Designing a helical minibinder against a NusG-like domain

The site on this target, a NusG-like N-terminal domain-containing protein, mixes aromatic and aliphatic side chains with charged ones. A binder must cover the nonpolar surface without crowding it or leaving buried polar groups unpaired. All structures and binding outcomes here are computational estimates, and none has been measured.

Target sequence: MKWFAIKTKAKNEFKARDFFSSFDVESYVPFFKTKRVWSDRVKKINSPAMPGYAFFKLNKLDYNLINLNPYTKSVVKDTNGMPAVITENEISVLKNYLNGVGTNDKFFNCDVGEKVKIISGPMIYKNGVVEKINNKTVTITLKSLNIKVVINKGDLIAA

Starting binder, with 65 residues in three helices: DEEEEELMDRLFQLFLAGMAASRKDLDEVRRAIREVEREIKNPEERERAKLMAEILIAALKEAQQ

Here is the predicted structure of the unmutated complex.
């Protein structure tokens, strides 16, 4: 079984997924949780994290099935012009990172040596460089103060 | 709006092309993603694109471990 991707018709990502599901094809659309405010209420909706894209899993690429999906625009190709193959691990990791994520959430995504900004606490808005990454915390060097601090990952963003 | 959709498509093609990429290729993908983010003029859409890009880059890095 391999994962493939299609470009969907605009704003029909979830419908493309549902079509594949109706043929017992495992499929996945990455999404954020979004809150929309109407006049007197807050409405929770799922917003595609990769607009215009849907993933699906097959033993072999089946263009007849894919093109039967009314929401398919094209099959996603790699740099060699062949259908892009996504691994199970890549899909699982993406699902784990998006689990419960809202559009207003903040996400730590930096390597050692990259710039970050503190977004809470007494050092708020100070910029630093990542020195060490642990399970829940990151050690950064603050440029303006030339000191090292340990900050929770949730209190940092990429600068 | 159509220009912004093209930018988002370019971002996702870079992400998908990088799913089996080496560490070197991932850095190239990150730079290209940052360039696309700067070109998005709508502030709300740019903020959303930044969140999504951060998550996609993290997923690529973990998947290559």
């Amino acid at each position: 079984m391999k994962w493939f991707a299609i470009k969907t018709k605009a704003k029909n990502e979830f419908k493309a997924r549902d079509f594949f599901s109706s043929f017992d094809v495992e499929s996945y659309v990455p999404f954020f949780k979004t809150k929309r405010v109407w006049s007197d209420r807050v409405k929770k909706i799922n917003s595609p994290a990769m607009p215009g894209y849907a993933f699906f899993k097959l033993n072999k690429l089946d263009y007849n099935l894919i093109n039967l999906n009314p929401y398919t625009k094209s099959v996603v190709k790699d740099t060699n012009g062949m259908p892009a193959v996504i691994t199970e691990n890549e899909i699982s990791v993406l699902k784990n990172y998006l689990n419960g994520v809202g559009t207003n959430d903040k996400f730590f995504n930096c390597d050692v040596g990259e710039k970050v900004k503190i977004i809470s606490g007494p050092m708020i808005y100070k910029n630093g460089v990542v020195e060490k990454i642990n399970n829940k915390t990151v050690t950064i060097t603050l440029k303006s103060l030339n000191i090292k601090v340990v900050i929770n990952k949730g209190d940092l963003i990429a600068a | 709006d159509e220009e912004e959709e093209e930018l988002m498509d370019r971002l996702f093609q870079l992400f998908l092309a990088g799913m089996a990429a080496s560490r070197k290729d991932l850095d190239e993908v990150r730079r290209a993603i940052r360039e696309v983010e700067r070109e998005i003029k709508n502030p709300e859409e740019r903020e959303r694109a930044k969140l999504m890009a951060e998550i996609l880059i993290a997923a690529l890095k973990e998947a290559q471990q």

Each trial mutates the working design, meaning the best binder so far. Target residues are always labelled as such, and all others belong to the binder.

1. Mutating Arg23 to Tyr, Arg30 to Trp and Ile55 to Met gives a poorer predicted binder. Ile55, on helix 3, originally rests against target Tyr97, Leu98 and Phe107, while the helix 2 arginines have no steady partners. Flexible methionine may fit this patch less well, but the variant cannot be placed reliably, so the cause is uncertain.

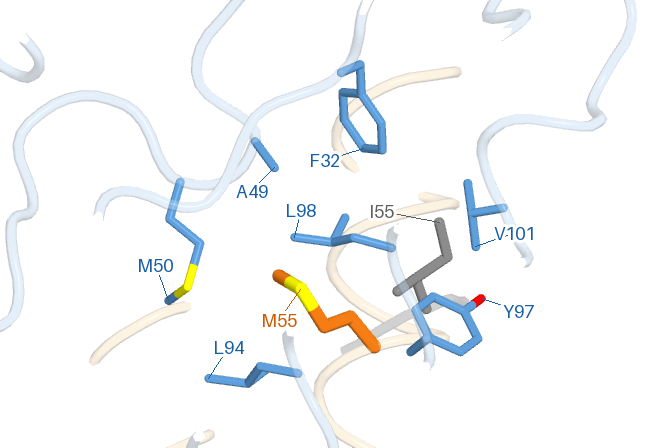
Ile55 to Met near target Phe32, Tyr97 and Leu98, with the old side chain gray, the new one orange and target residues blue. These views use one predicted model apiece and draw its polar contacts as dashes; the description keeps to bonds found in a majority of the models.

2. With Ile55 to Tyr and Lys61 to Arg, predicted binding is also poorer, and the binding geometry is uncertain. Lys61 has no lasting contact to lose, so suspicion falls on tyrosine's bulk and hydroxyl group in a nonpolar patch.

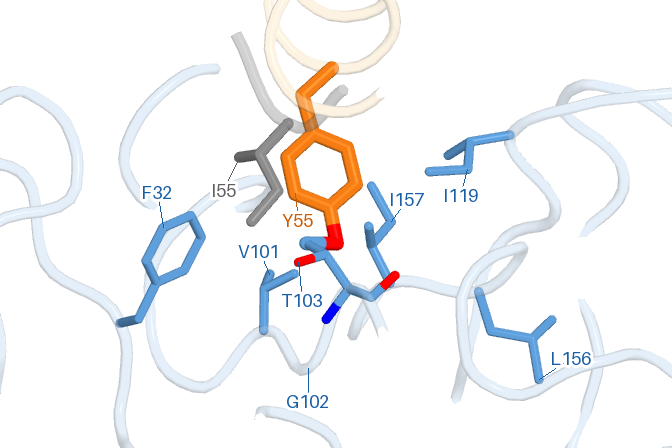
Ile55 to Tyr, with target Phe32, Val101 and Ile157.

3. Phe12 to Glu with Glu54 to Ala makes a poorer predicted binder with no dependable placement. Phe12, on helix 1, covers target Met50, Pro51 and Tyr53, whereas Glu54 has no steady partner. Burying a carboxylate where the ring sat is probably costly.

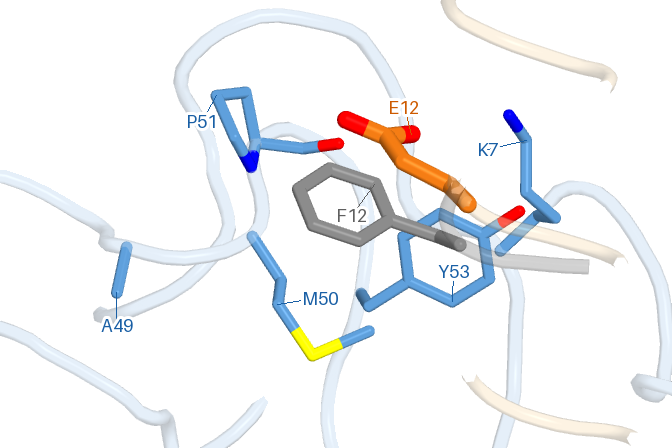
Phe12 to Glu, with target Met50, Pro51 and Tyr53.

4. Asp9 to Gly and Arg23 to Lys yield a poorer predicted binder, so the starting sequence remains the working design. No clear bound arrangement emerges. Glycine cannot make the salt bridge from Asp9 to target Lys7, and it may also loosen helix 1.

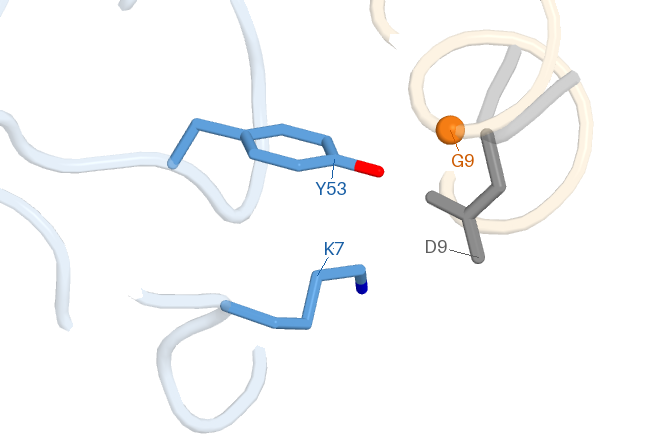
Asp9 to Gly, overlaid on the earlier design's pose beside target Lys7 and Tyr53.

5. Arg48 to Glu and Ala58 to Gly produce a better predicted binder, which becomes the working design. Glu48 lies against target Pro51, where arginine made no steady contact. Ala58 leaned on target Tyr97, while Gly58 only grazes target Tyr97 and Asn109. The binder shifts: Glu5 pairs with target Lys73, Phe12 trades target Pro51 for target Phe55 and Val76, and Phe15 and Leu16 leave target Met50. This reseating may explain the gain.

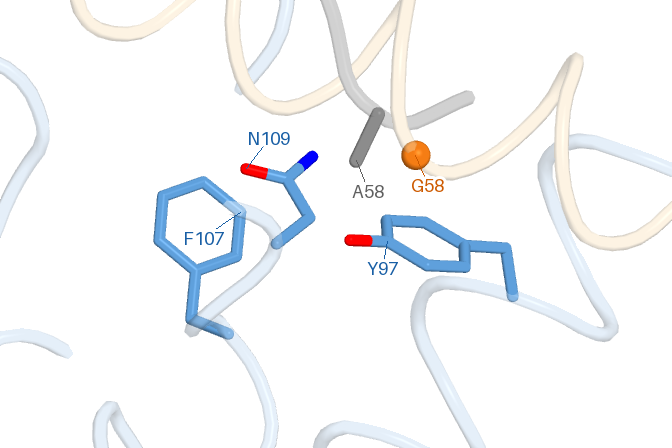
Ala58 to Gly, with target Tyr97, Phe107 and Asn109.

6. Combining Met52 to His, Ala59 to Arg and Lys61 to Arg gives a much poorer predicted binder that cannot be positioned reliably. In the working design, Met52 covers target Met50 and Pro51, Ala59 meets target Tyr97, and Lys61 makes polar bonds to target Asn109 and Asp111. Polar replacements at the nonpolar contacts are plausible causes.

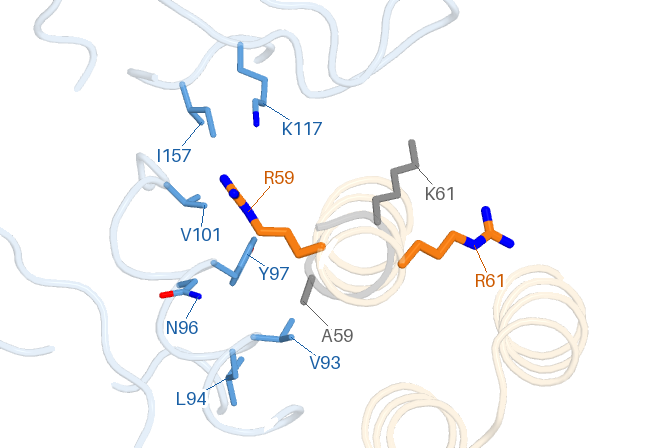
Ala59 to Arg and Lys61 to Arg, with target Val93, Tyr97 and Lys117.

7. Gln13 to Arg, Ile55 to Val and Glu62 to Gln make a better predicted binder, and all are kept. Arg13 preserves a hydrogen bond to the backbone of target Lys77 and reaches target Asp78 and Thr79. The smaller Val55 still meets target Ala49, Tyr97 and Leu98 but releases target Phe32 and Phe107. Gln62 stays on target Tyr97, and Asp9 gains a backbone hydrogen bond with target Tyr53. No single mutation can be credited.

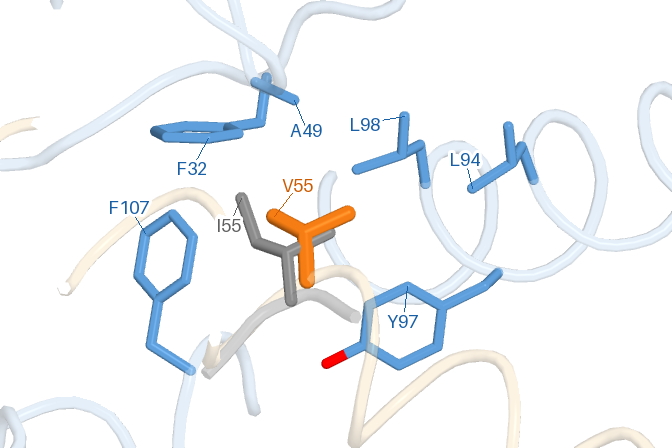
Ile55 to Val, with target Ala49, Tyr97 and Leu98.

8. Glu54 to Ser, Leu56 to Tyr and Ala59 to Leu result in a poorer predicted binder. Position 54 exchanges hydrogen bonds with target Asn109 for contacts with target Ile157 and Ala158, and position 56 loses target Met50. Leu59 extends beyond target Tyr97 to target Val93 and Leu94. The binder shifts, breaking the backbone bond between Asp9 and target Tyr53, and the losses apparently outweigh the added packing.

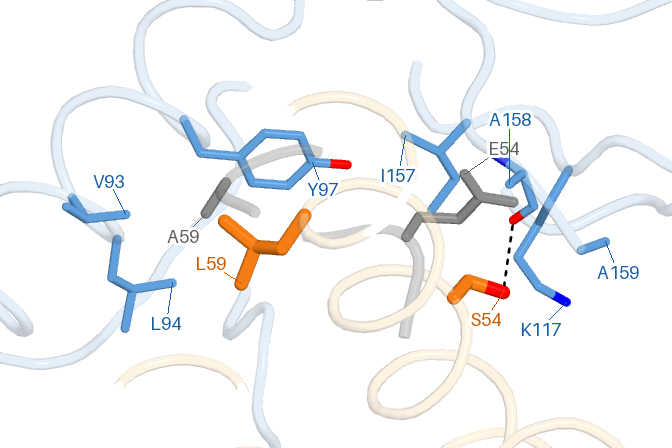
Glu54 to Ser and Ala59 to Leu, with target Val93, Tyr97, Ile157 and Ala158.

9. With Arg13 to Leu and Glu54 to Asp, the design is a better predicted binder, and both carry forward. Of arginine's partners, Leu13 retains only target Asp78, while position 54 moves from target Asn109 to target Phe107. Glu5 gains a backbone hydrogen bond with target Lys7, and Leu16 reaches target Ile86, suggesting that helix 1 sits better.

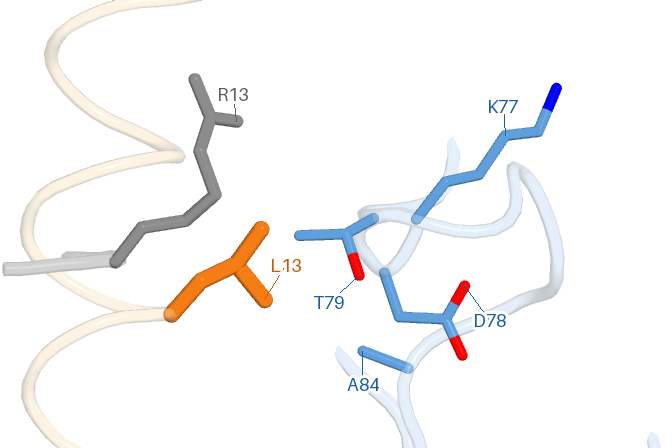
Arg13 to Leu, with target Lys77, Asp78 and Thr79.

10. Leu13 to Arg with Met19 to Tyr gives a far poorer predicted binder. Arg13 recovers its earlier partners, and Tyr19 adds target Asn89 to methionine's contacts with target Glu90 and Val93. Leu51 loses target Phe107, but the contacts do not explain so large a drop.

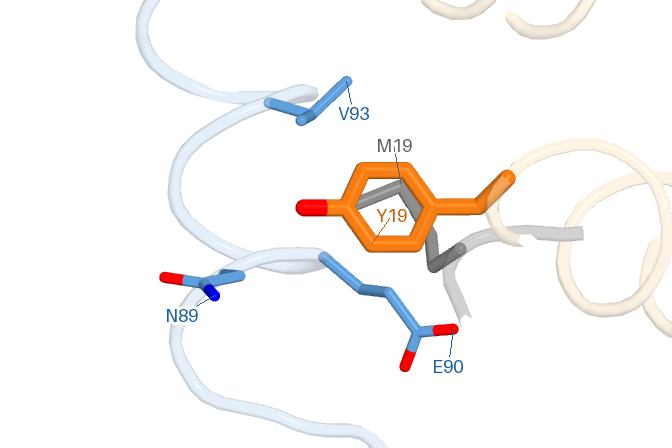
Met19 to Tyr, with target Asn89, Glu90 and Val93.

11. Leu13 to Gln, Leu51 to Tyr and Gly58 to Leu make a much poorer predicted binder of uncertain orientation. Leu13 had touched target Asp78, Leu51 nestled among target Phe32, Pro51 and Phe107, and Gly58 skimmed target Tyr97. Enlarging both helix 3 residues may crowd the interface.

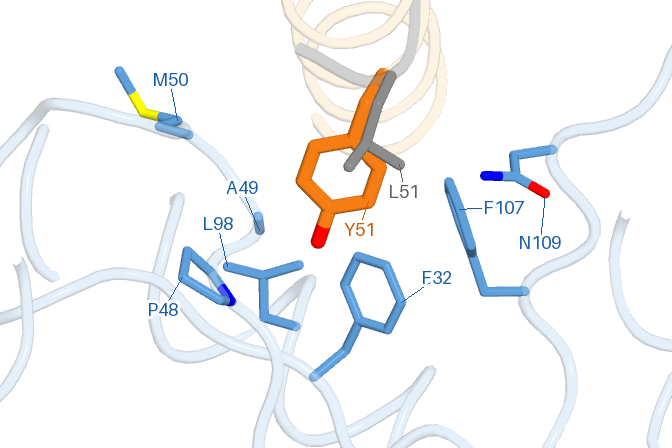
Leu51 to Tyr, overlaid on the earlier design's pose near target Phe32, Ala49 and Phe107.

12. After Asp9 to Trp and Lys50 to Val, predicted binding is far poorer, with no trustworthy model of the complex. Asp9 had bonded to target Lys7 and Tyr53, and Lys50 to target Asp111. Neither replacement can form a salt bridge, which probably contributes.

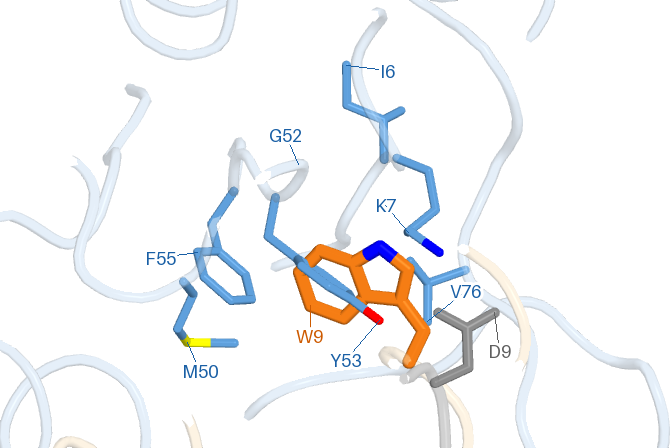
Asp9 to Trp, overlaid on the earlier design's pose near target Lys7, Tyr53 and Val76.

13. Met8 to Leu, Met52 to Glu and Ala59 to Leu yield a much poorer predicted binder whose position is unresolved. Beforehand, Met8 makes a backbone bond with target Tyr53, Met52 covers target Met50 and Tyr53, and Ala59 touches target Tyr97. Buried charge at 52 or extra bulk at 59 could be responsible.

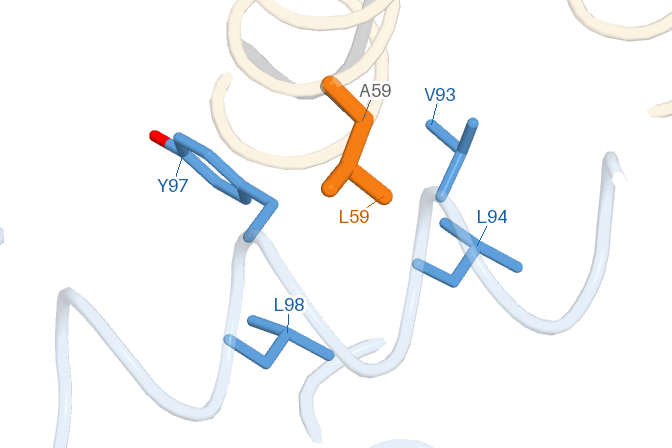
Ala59 to Leu, overlaid on the earlier design's pose near target Val93, Leu94 and Tyr97.

14. Glu4 to Asp, Phe12 to Leu and Val29 to Ile give a better predicted binder, the new working design. Positions 4 and 29 have no steady target contact before or after. Leu12 keeps target Phe55 but gives up target Met50 and Ile86. Meanwhile Met8 settles against target Tyr53, Asp9 reaches target Val76, and Leu51 swaps target Phe107 for target Lys117. The smaller leucine may let its neighbours approach, though its effect is not isolated.

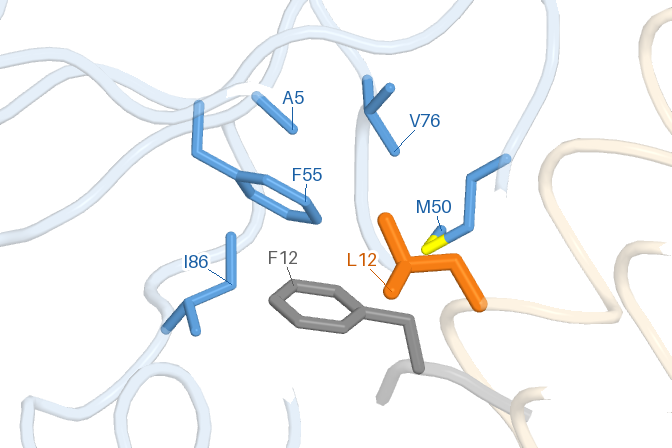
Phe12 to Leu, with target Met50, Phe55 and Ile86.

15. Met8 to Leu, Met19 to Val and Glu45 to Lys leave a comparable predicted binder and are not adopted. Leu8 holds the contacts with target Tyr53, Val19 those with target Glu90 and Val93, and position 45 remains unengaged. Positions 8 and 19 seem to tolerate these aliphatic replacements.

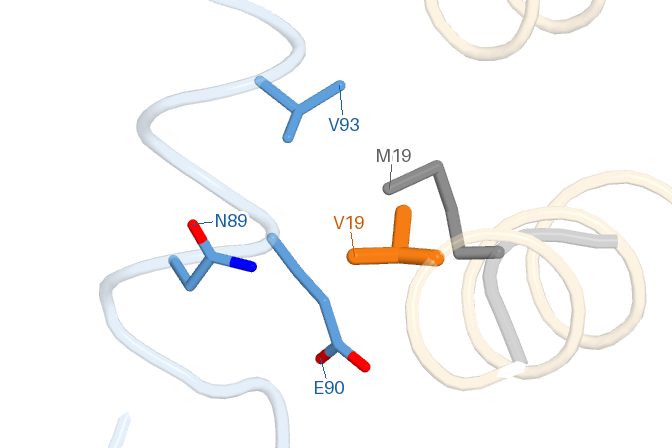
Met19 to Val, with target Asn89, Glu90 and Val93.

16. Asp9 to Pro, Arg34 to His and Gln62 to Arg produce a far poorer predicted binder with no reliable placement. Arg34 only brushed target Ala159, and Gln62 lay against target Tyr97. Proline is the likeliest cause, since it removes the carboxylate facing target Lys7 and Tyr53 and tends to disrupt helices.

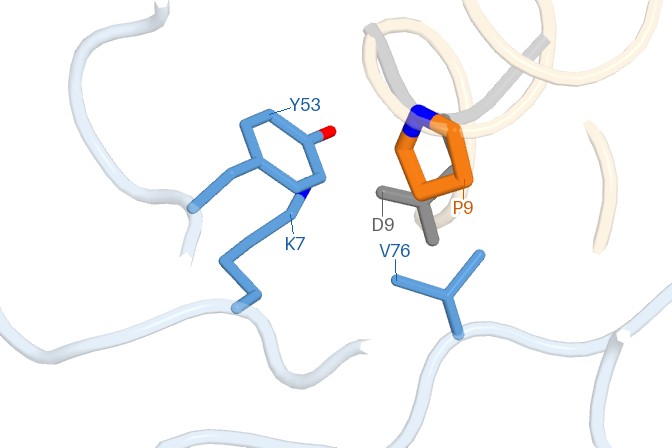
Asp9 to Pro, overlaid on the earlier design's pose beside target Lys7, Tyr53 and Val76.

The best design comes from trial 14 and also carries the changes accumulated in trials 5, 7 and 9. It is a far better predicted binder than the start, with a confidently modelled interface.

Final sequence: DEEDEELMDRLLLLFLAGMAASRKDLDEIRRAIREVEREIKNPEEREEAKLMADVLIGALKQAQQ

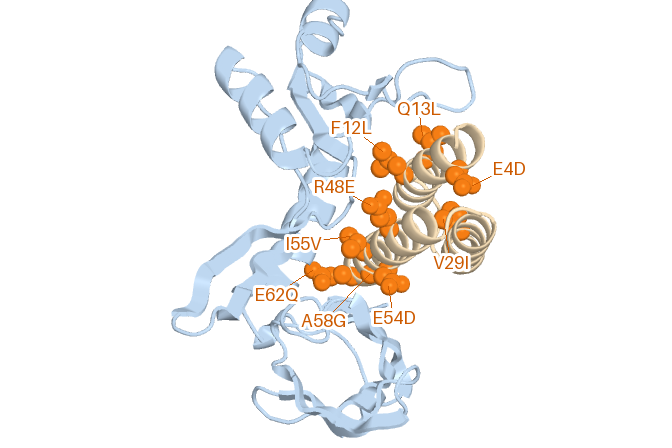
The final complex, with the target pale blue, the binder pale orange and side chains that differ from the start as orange spheres.

Against this target, the predictions favor moderately sized nonpolar side chains on helices 1 and 3, flanked by acidic ones. On helix 1, Met8 covers target Tyr53, Leu12 meets target Phe55, and Phe15, Leu16 and Met19 span target Ile86, Glu90, Val93 and Leu94. On helix 3, Leu51 and Val55 share target Phe32, Met52 and Leu56 cover target Met50, and Val55, Ala59 and Gln62 surround target Tyr97. Glu5, Asp9 and Asp54 pair with target Lys73, Lys7 and Lys117, respectively.

Because the mutations came in groups, rules for single positions remain inferences. The predictions favor keeping aspartate at 9, a compact branched residue at 55 and small residues at 58 and 59. They disfavor charge at 12, polar side chains at 52, and tyrosine at 19, 51, 55 or 56.